# Designing a minibinder for an ANTAR domain-containing protein from Conexibacter

Target sequence: MSENNDPHLAELRAALADAAKIDDLAERTLEVVAVVDEVASPLGIHPVVVGGMAVYFWTENEAFVTYDIDVVMAVTDRLRATLADLGFEMSRDRRHWRLAGSEVFLEAPSADLDTDAVVTEVTLPSGRTARLLSHIDILLDRLAEFQATGHLIVAQQILVLLNHLTEEEASELRLRAASRRVVHALDAMSRLADEIAAGRKPPESDELHEIARAAQRAEYTQKQP

Starting binder: QKTKKMTFEKPPDEGDEFKKEYREIQEEIENTTDEEEIEELQQKLFNLMMTQKPRRRLRPEEE

A model of the two together, with the target as the first chain:
């Protein structure tokens, strides 16, 4: 018997095709990941949307539109086979996929979240669920990326994400940023946000690289006995 | 790991004026070769980014 005649696989392929046609990027992404989760969960694997796509979900800011769906999940040969059965075409590096006939791109940059990460589980119009990194945790992720790279787009993402925190969220963020060794980056970005609100021009790439390097140095100095 | 549960809600279509303004500025950048004008337009985009508020597509589930 051909595996192509499996009614459950046929159902999931149809659901994936329907999800890929959704016009709204945020809805499309979560519905696609929700189908992936259904095939991954019997393997003990639960994808979590992270990175630029998670930033887009929390900001819904056109400046941060991305078509790469970054998910944290353990990529095994069984998962790769299951994704192929759904219609995903795998790249040479075996960590990137494109859904055939669509503009849906899936990446698995990491296998594990930090143990203290908070996951947002979303119930979707289809009745399926998908997971993405929480607002505070995507900020922590972006702070770590900015500290490492000093990239302009990452700084912009942080500034927009900071703009919408409650006082309680800001206090929680700062406490966890200290634990994650990104509190100096957070303080620098918070001060920059205040200065921009007070009328300073937004920074250029050279200034951002210097801010990131200073934050790295401050965290390194605090690690020394 | 902690999990927070939320429900996806489709936002109103009428909230797309940010997308329109952002797109218009991007198109102007694509049609301009003067580097000083491009920098001014990029500044304008940055300021526009800072004014956008999320449309709150995710609503907490009550349990």
């Amino acid at each position: 018997m051909s595996e192509n005649n499996d009614p459950h696989l046929a159902e999931l392929r149809a659901a994936l095709a329907d999800a890929a046609k959704i016009d709204d990027l945020a809805e499309r992404t979560l519905e696609v990941v929700a189908v992936v989760d259904e095939v991954a969960s019997p393997l003990g694997i639960h994808p979590v949307v992270v990175g630029g796509m998670a930033v887009y979900f929390w900001t819904e800011n056109e400046a941060f539109v991305t078509y790469d769906i970054d998910v944290v999940m353990a990529v095994t040969d069984r998962l790769r086979a299951t994704l192929a059965d759904l219609g995903f075409e795998m790249s040479r590096d075996r960590r990137h996929w494109r859904l055939a006939g669509s503009e849906v791109f899936l990446e698995a940059p990491s296998a594990d979240l930090d143990t203290d990460a908070v996951v947002t589980e979303v119930t979707l119009p289809s009745g399926r669920t998908a997971r993405l990194l929480s607002h505070i945790d995507i900020l922590l992720d972006r702070l770590a990326e900015f500290q490492a790279t000093g990239h302009l787009i990452v700084a912009q993402q942080i500034l927009v994400l900071l703009n919408h925190l409650t006082e309680e969220e800001a206090s929680e963020l700062r406490l966890r940023a200290a634990s994650r060794r990104v509190v100096h980056a957070l303080d620098a970005m918070s001060r920059l946000a205040d200065e921009i609100a007070a009328g300073r021009k937004p920074p250029e790439s050279d200034e951002l690289h210097e801010i990131a390097r200073a934050a790295q140095r401050a965290e390194y100095t605090q690690k020394q006995p | 790991q902690k999990t927070k549960k939320m429900t996806f809600e489709k936002p109103p279509d009428e909230g797309d004026e940010f997308k329109k303004e952002y797109r218009e500025i991007q198109e102007e950048i694509e049609n301009t070769t003067d580097e000083e004008e491009i920098e001014e337009l990029q500044q304008k985009l940055f300021n526009l980014m800072m004014t956008q508020k999320p449309r709150r597509r995710l609503r907490p589930e009550e349990e």

All structures and binding effects here come from computation, and none has been measured.

## The first strand, the helices and the tail

Problem 1. Does making the binder swaps Phe8→Leu and Gly15→Tyr sacrifice predicted binding strength?

Solution. No, predicted strength improves, giving a new running best. In the first strand, Leu8 keeps the packing against target Glu27 and Leu124, trading Pro125 for Phe57. In the first helix, Tyr15 reaches what glycine could not, hydrogen-bonding to target Tyr56 and resting on Glu60. Either swap could be responsible.

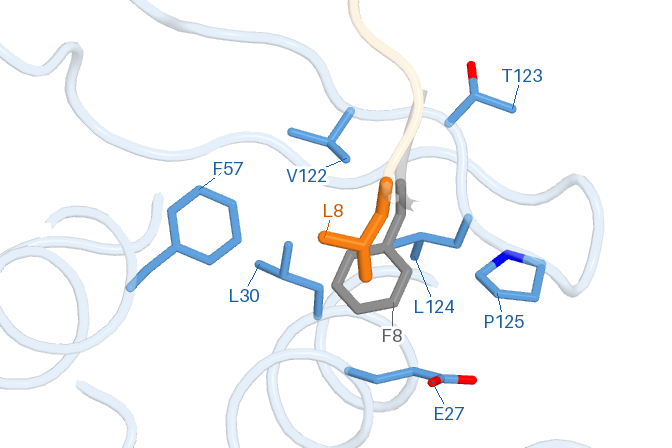
Phe8→Leu near target Glu27, Phe57 and Leu124, with the old side chain gray, the new one orange and target residues blue. Here and below, any dashes link polar atoms that lie close in one sampled model; the text goes by what most predictions agree on, which may be fewer bonds.

Problem 2. Do the loop swaps Gln1→Ser, Gln52→His and Arg55→Leu tend to improve or spoil predicted binding?

Solution. They tend to improve it, and all are kept. Gln52 only grazed the target, whereas His52 hydrogen-bonds to the backbone of target Glu60 and packs against Asn61. That plausibly steadies the binder's tail, since positions 1 and 55 make little contact before or after.

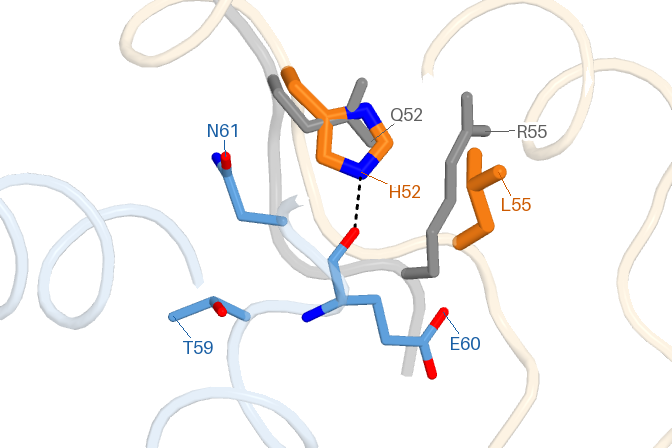
Gln52→His and Arg55→Leu beside target Thr59, Glu60 and Asn61.

Problem 3. For Lys2→Glu, Arg23→Lys, Phe46→Trp and Met49→Ser together, which way does predicted binding move?

Solution. Downward, so the running best stays. Glu2 preserves the strand's backbone bond, but Lys23 loses arginine's salt bridge to target Glu62. In the second helix, Trp46 touches more of the target, while little Ser49 gains a hydrogen bond to target Gln156 and gives up packing on Ala63, Phe64 and Val160. The losses may outweigh the gains.

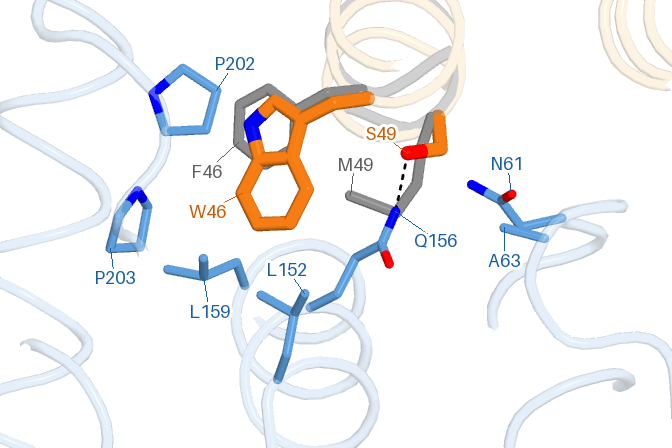
Phe46→Trp and Met49→Ser near target Ala63, Gln156, Leu159 and Pro202.

Problem 4. Do Thr3→Leu and His52→Trp sacrifice predicted strength?

Solution. No, it is roughly preserved, and the running best stands. Strand residue 3 shifts from target Glu121 to Val119. Trp52, which like histidine offers a ring NH, keeps the bond to target Glu60's backbone and the packing on Asn61.

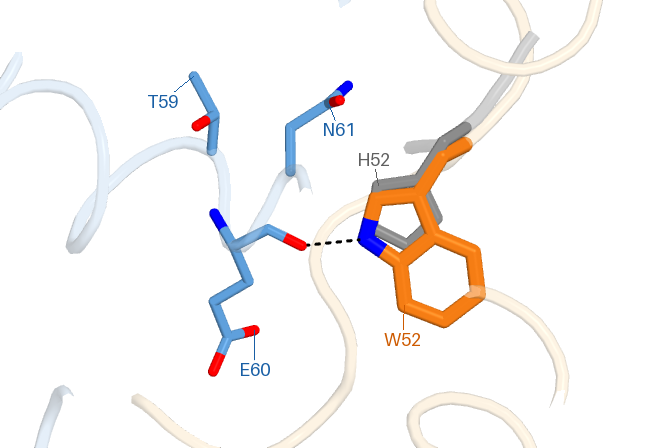
His52→Trp beside target Thr59, Glu60 and Asn61.

Problem 5. Would you expect the helix swaps Lys19→Met and Phe46→His to improve or spoil binding?

Solution. They are predicted to spoil it badly and are dropped. Lys19 lay against target Glu62, and Phe46 against Ile196, Pro202 and Pro203. Removing a positive charge beside an acid could hurt, as could putting a polar ring on a greasy patch. The variant cannot be placed reliably, so both explanations are conjecture.

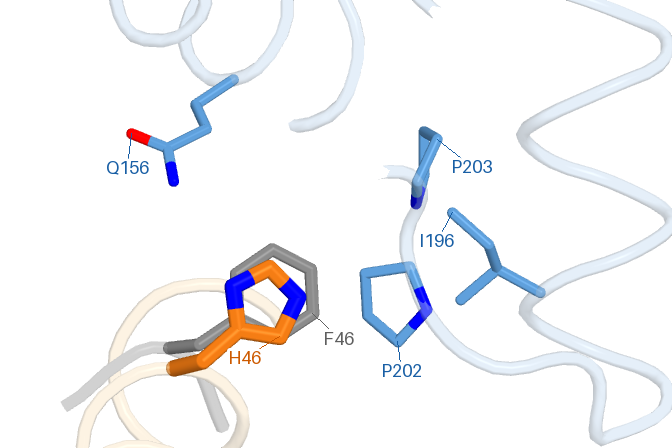
Phe46→His with target Gln156, Ile196, Pro202 and Pro203.

Problem 6. For Leu8→Pro with Arg57→Gln, give the direction of any predicted change in binding.

Solution. Downward, and neither swap is kept. Proline lacks a backbone NH and suits strands poorly. Pro8 loses the backbone bond to target Thr123 and the packing on Glu27 and Leu124, touching Val122 instead. In the tail, neutral Gln57 forfeits the salt bridge to target Asp24.

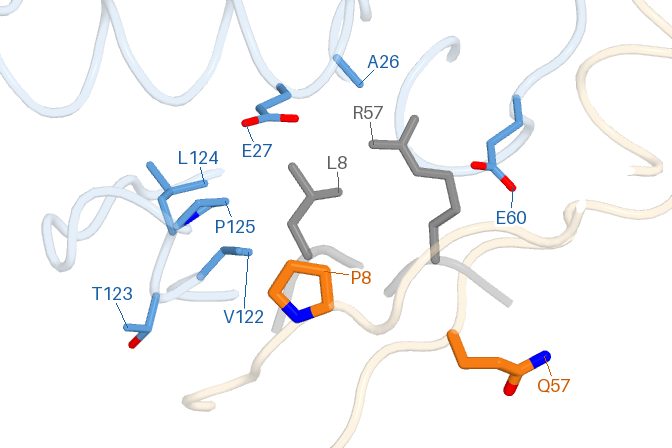
Leu8→Pro and Arg57→Gln with target Glu27, Glu60, Thr123 and Leu124.

Problem 7. Is predicted strength sacrificed by Thr7→Phe and Lys19→Glu?

Solution. Yes, heavily, so the running best stays. No trustworthy binding arrangement emerges. Strand residue Thr7 only brushed target Val122 and Thr123, while Glu19 would bring a negative charge toward target Glu62. Both steps that remove the positive charge at 19 fare badly, although each includes another swap.

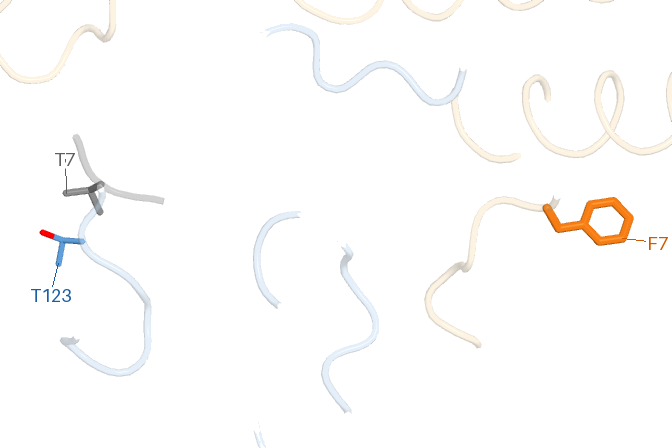
Thr7→Phe near target Thr123, with the variant laid onto the earlier design's pose.

Problem 8. Do the tail swaps His52→Lys and Glu61→His tend to improve or spoil predicted binding?

Solution. They spoil it severely and are discarded. Flexible Lys52 loses the bond to target Glu60's backbone that histidine and tryptophan both made. Binder His61 also loses glutamate's hydrogen bond to target Thr123. The tail may be loosened at both points.

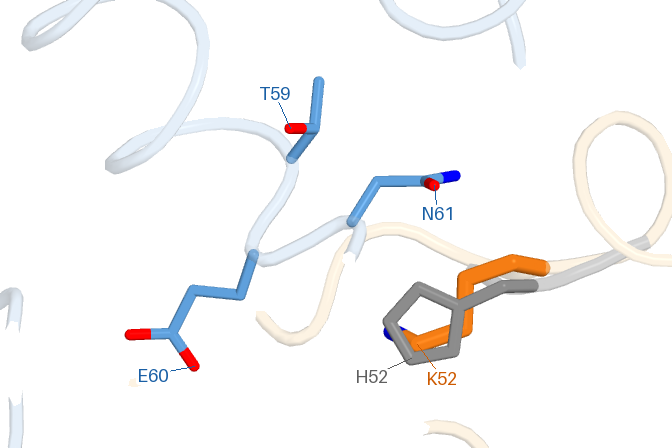
His52→Lys beside target Thr59, Glu60 and Asn61.

## Around the target's acidic loop

Problem 9. In which direction do Tyr22→Phe, Gln43→Arg and Arg56→Gly move predicted binding?

Solution. Upward, making this the running best. In the first helix, Phe22 still packs on target Glu62 and Ala63, so the hydroxyl seems dispensable. In the second, Arg43 merely skims target Pro202, where glutamine packed. Gly56 gains a backbone hydrogen bond to target Glu60, perhaps because glycine lets the tail bend. Binder Lys10 also gains a salt bridge to target Glu27, so credit is hard to assign.

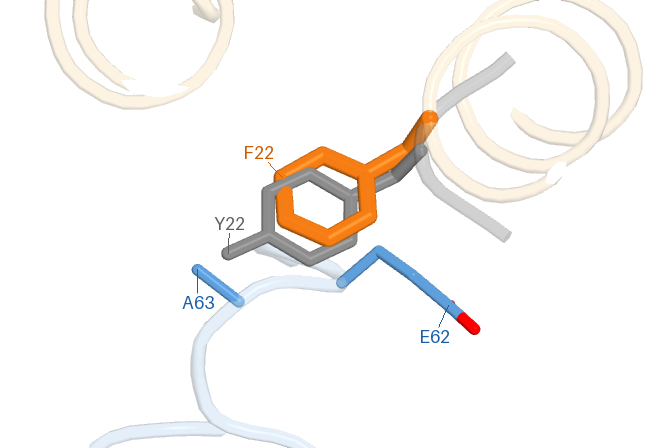
Tyr22→Phe against target Glu62 and Ala63.

Problem 10. Do Phe18→Trp and Lys53→Asn sacrifice predicted strength?

Solution. Yes, a great deal, and both are dropped. Yet helix residue 18 still packs on target Asn61 and Glu62, and tail residue 53 on His164. Farther off, binder Met6, Lys10 and Pro11 lose contacts with target Trp58, Glu27 and Asp24, respectively. The larger ring may nudge the binder, but the contacts do not explain so large a fall.

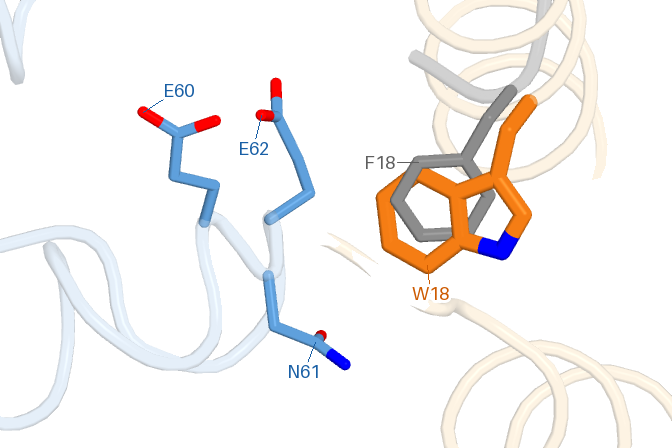
Phe18→Trp beside target Glu60, Asn61 and Glu62.

## The strand pairing and the binder's outer surface

Problem 11. Would Lys4→Thr, Gln26→Lys and Leu48→Lys be expected to improve or spoil binding?

Solution. They seem to do neither in the prediction, so the running best stands. Thr4 preserves the backbone pairing with target Val119 and Glu121 and adds a hydrogen bond to Thr120, without evident benefit. Helix positions 26 and 48 make no lasting target contact.

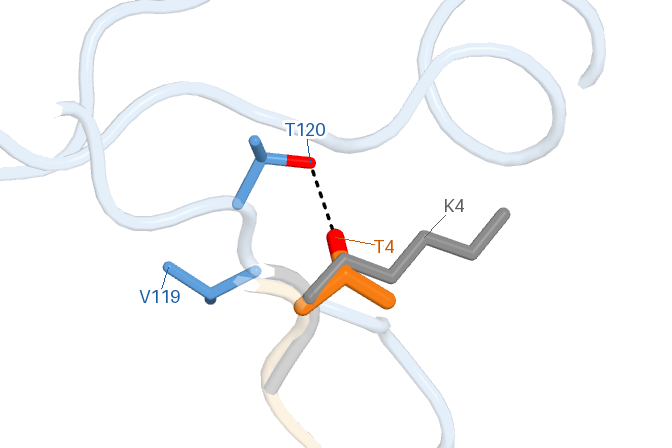
Lys4→Thr next to target Val119 and Thr120.

Problem 12. For Lys2→Arg, Lys5→Gly, Leu8→Gln and Lys10→Gln, indicate the direction of any predicted change.

Solution. Downward, and none is kept. The binder shifts, and all four positions, in and just after the first strand, end up without stable contacts. Binder Met6 loses its backbone bond to target Glu121 too. Glycine tends to destabilize strands, and polar glutamine is a poor substitute for leucine against target Leu124, so the pairing probably frays.

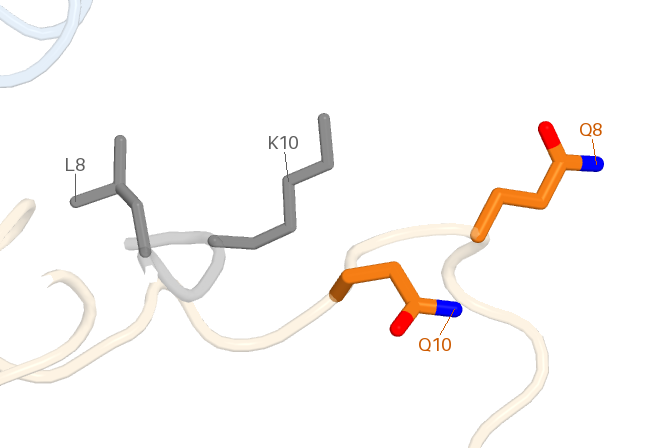
Leu8→Gln and Lys10→Gln, with the old binder laid onto the new pose and no target residue close enough to draw.

Problem 13. Do Lys4→Thr, Lys10→Pro, Asp16→Leu and Lys19→Arg sacrifice predicted strength?

Solution. No, it improves, and all four enter the running best. Thr4 keeps the strand pairing, Leu16 makes no steady contact, and Arg19 retains a positive charge against target Glu62. Loop residue Pro10 gives up the salt bridge to target Glu27, while binder Leu8 gains target Ala26 but loses its backbone bond to Thr123. Neither lost bond seems essential, and the contacts leave the improvement unexplained.

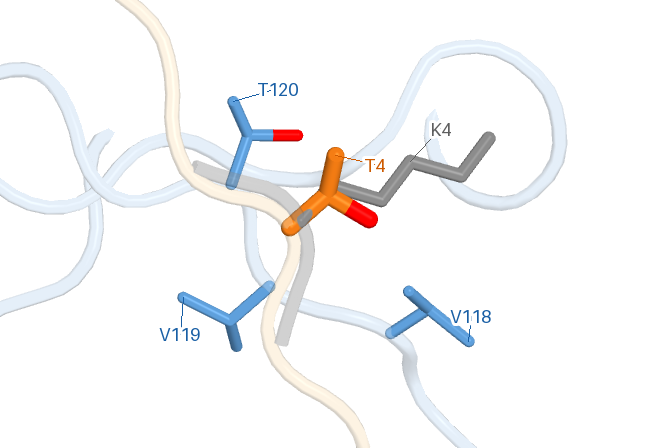
Lys4→Thr alongside target Val118, Val119 and Thr120.

Problem 14. Do Ile25→Leu and Gln26→Lys tend to improve or spoil predicted binding?

Solution. Apparently neither, and the running best stays. These first-helix positions engage no target residue before or after, which probably explains the tolerance.

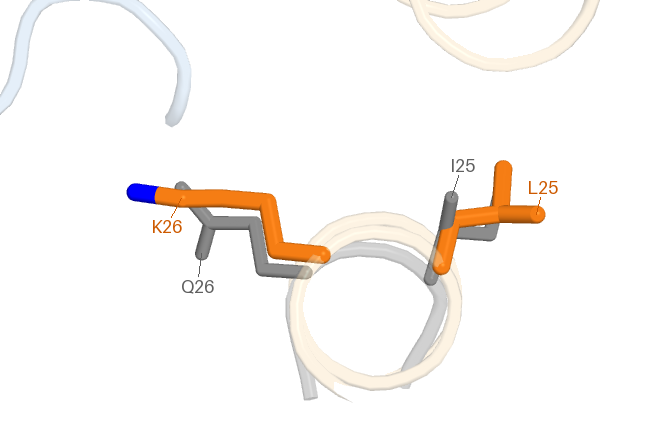
Ile25→Leu and Gln26→Lys, with no target residue near enough to draw.

Problem 15. Which way does predicted binding move with Asp13→Lys, Gln26→Lys and Glu36→Lys?

Solution. There is no clear change, and the swaps are not kept. All three helix positions lack steady target contacts, so added positive charge seems of little use without a partner.

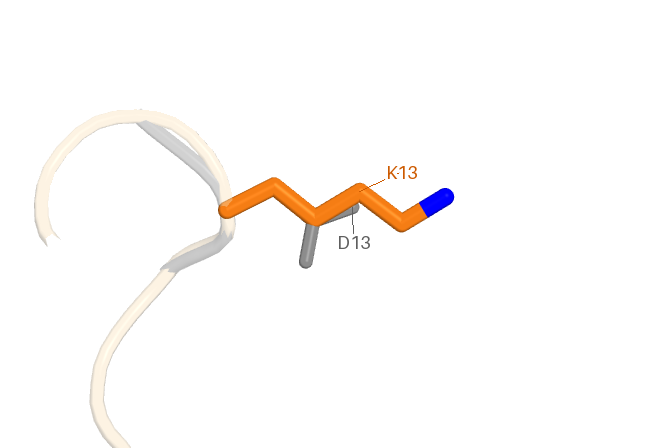
Asp13→Lys, with no target residue near enough to draw.

## The whole interface

The best design combines steps 1, 2, 9 and 13. It has a confidently modelled interface and is predicted to bind far better than the starting binder.

Final binder: SKTTKMTLEPPPDEYLEFRKEFREIQEEIENTTDEEEIEELQRKLFNLMMTHKPLGRLRPEEE

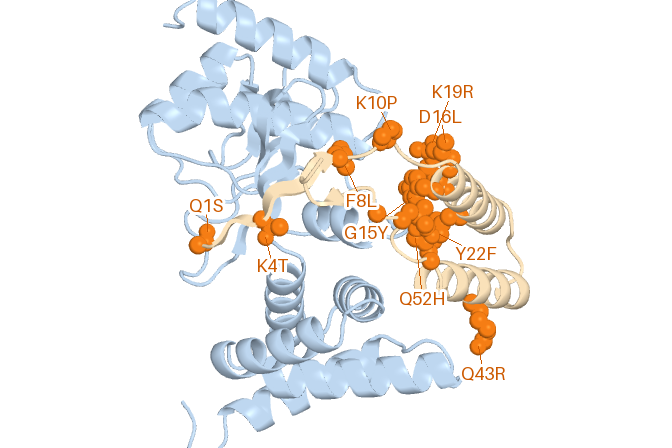
The final complex, with the target pale blue, the binder pale orange and side chains that differ from the start as orange spheres.

The predictions favor an intact binder strand paired with target Val119, Glu121 and Thr123, with hydrophobic Met6 and Leu8 alongside. Around target Glu60 to Ala63, they favor aromatic Tyr15, Phe18 and Phe22, and positive side chains at binder positions 19 and 23. On the second helix, they favor nonpolar Phe46 against target Ile196, Pro202 and Pro203, and Met49 against Ala63, Phe64 and Val160. In the tail, they favor a hydrogen-bonding ring at 52, glycine at 56, Arg57 facing target Asp24 and Glu61 reaching target Thr123.

Because swaps come in groups, the warnings are inferences. The predictions disfavor glycine within the binder's first strand, proline or glutamine at 8, loss of positive charge at 19, tryptophan at 18, histidine or tryptophan at 46, serine at 49 and lysine at 52.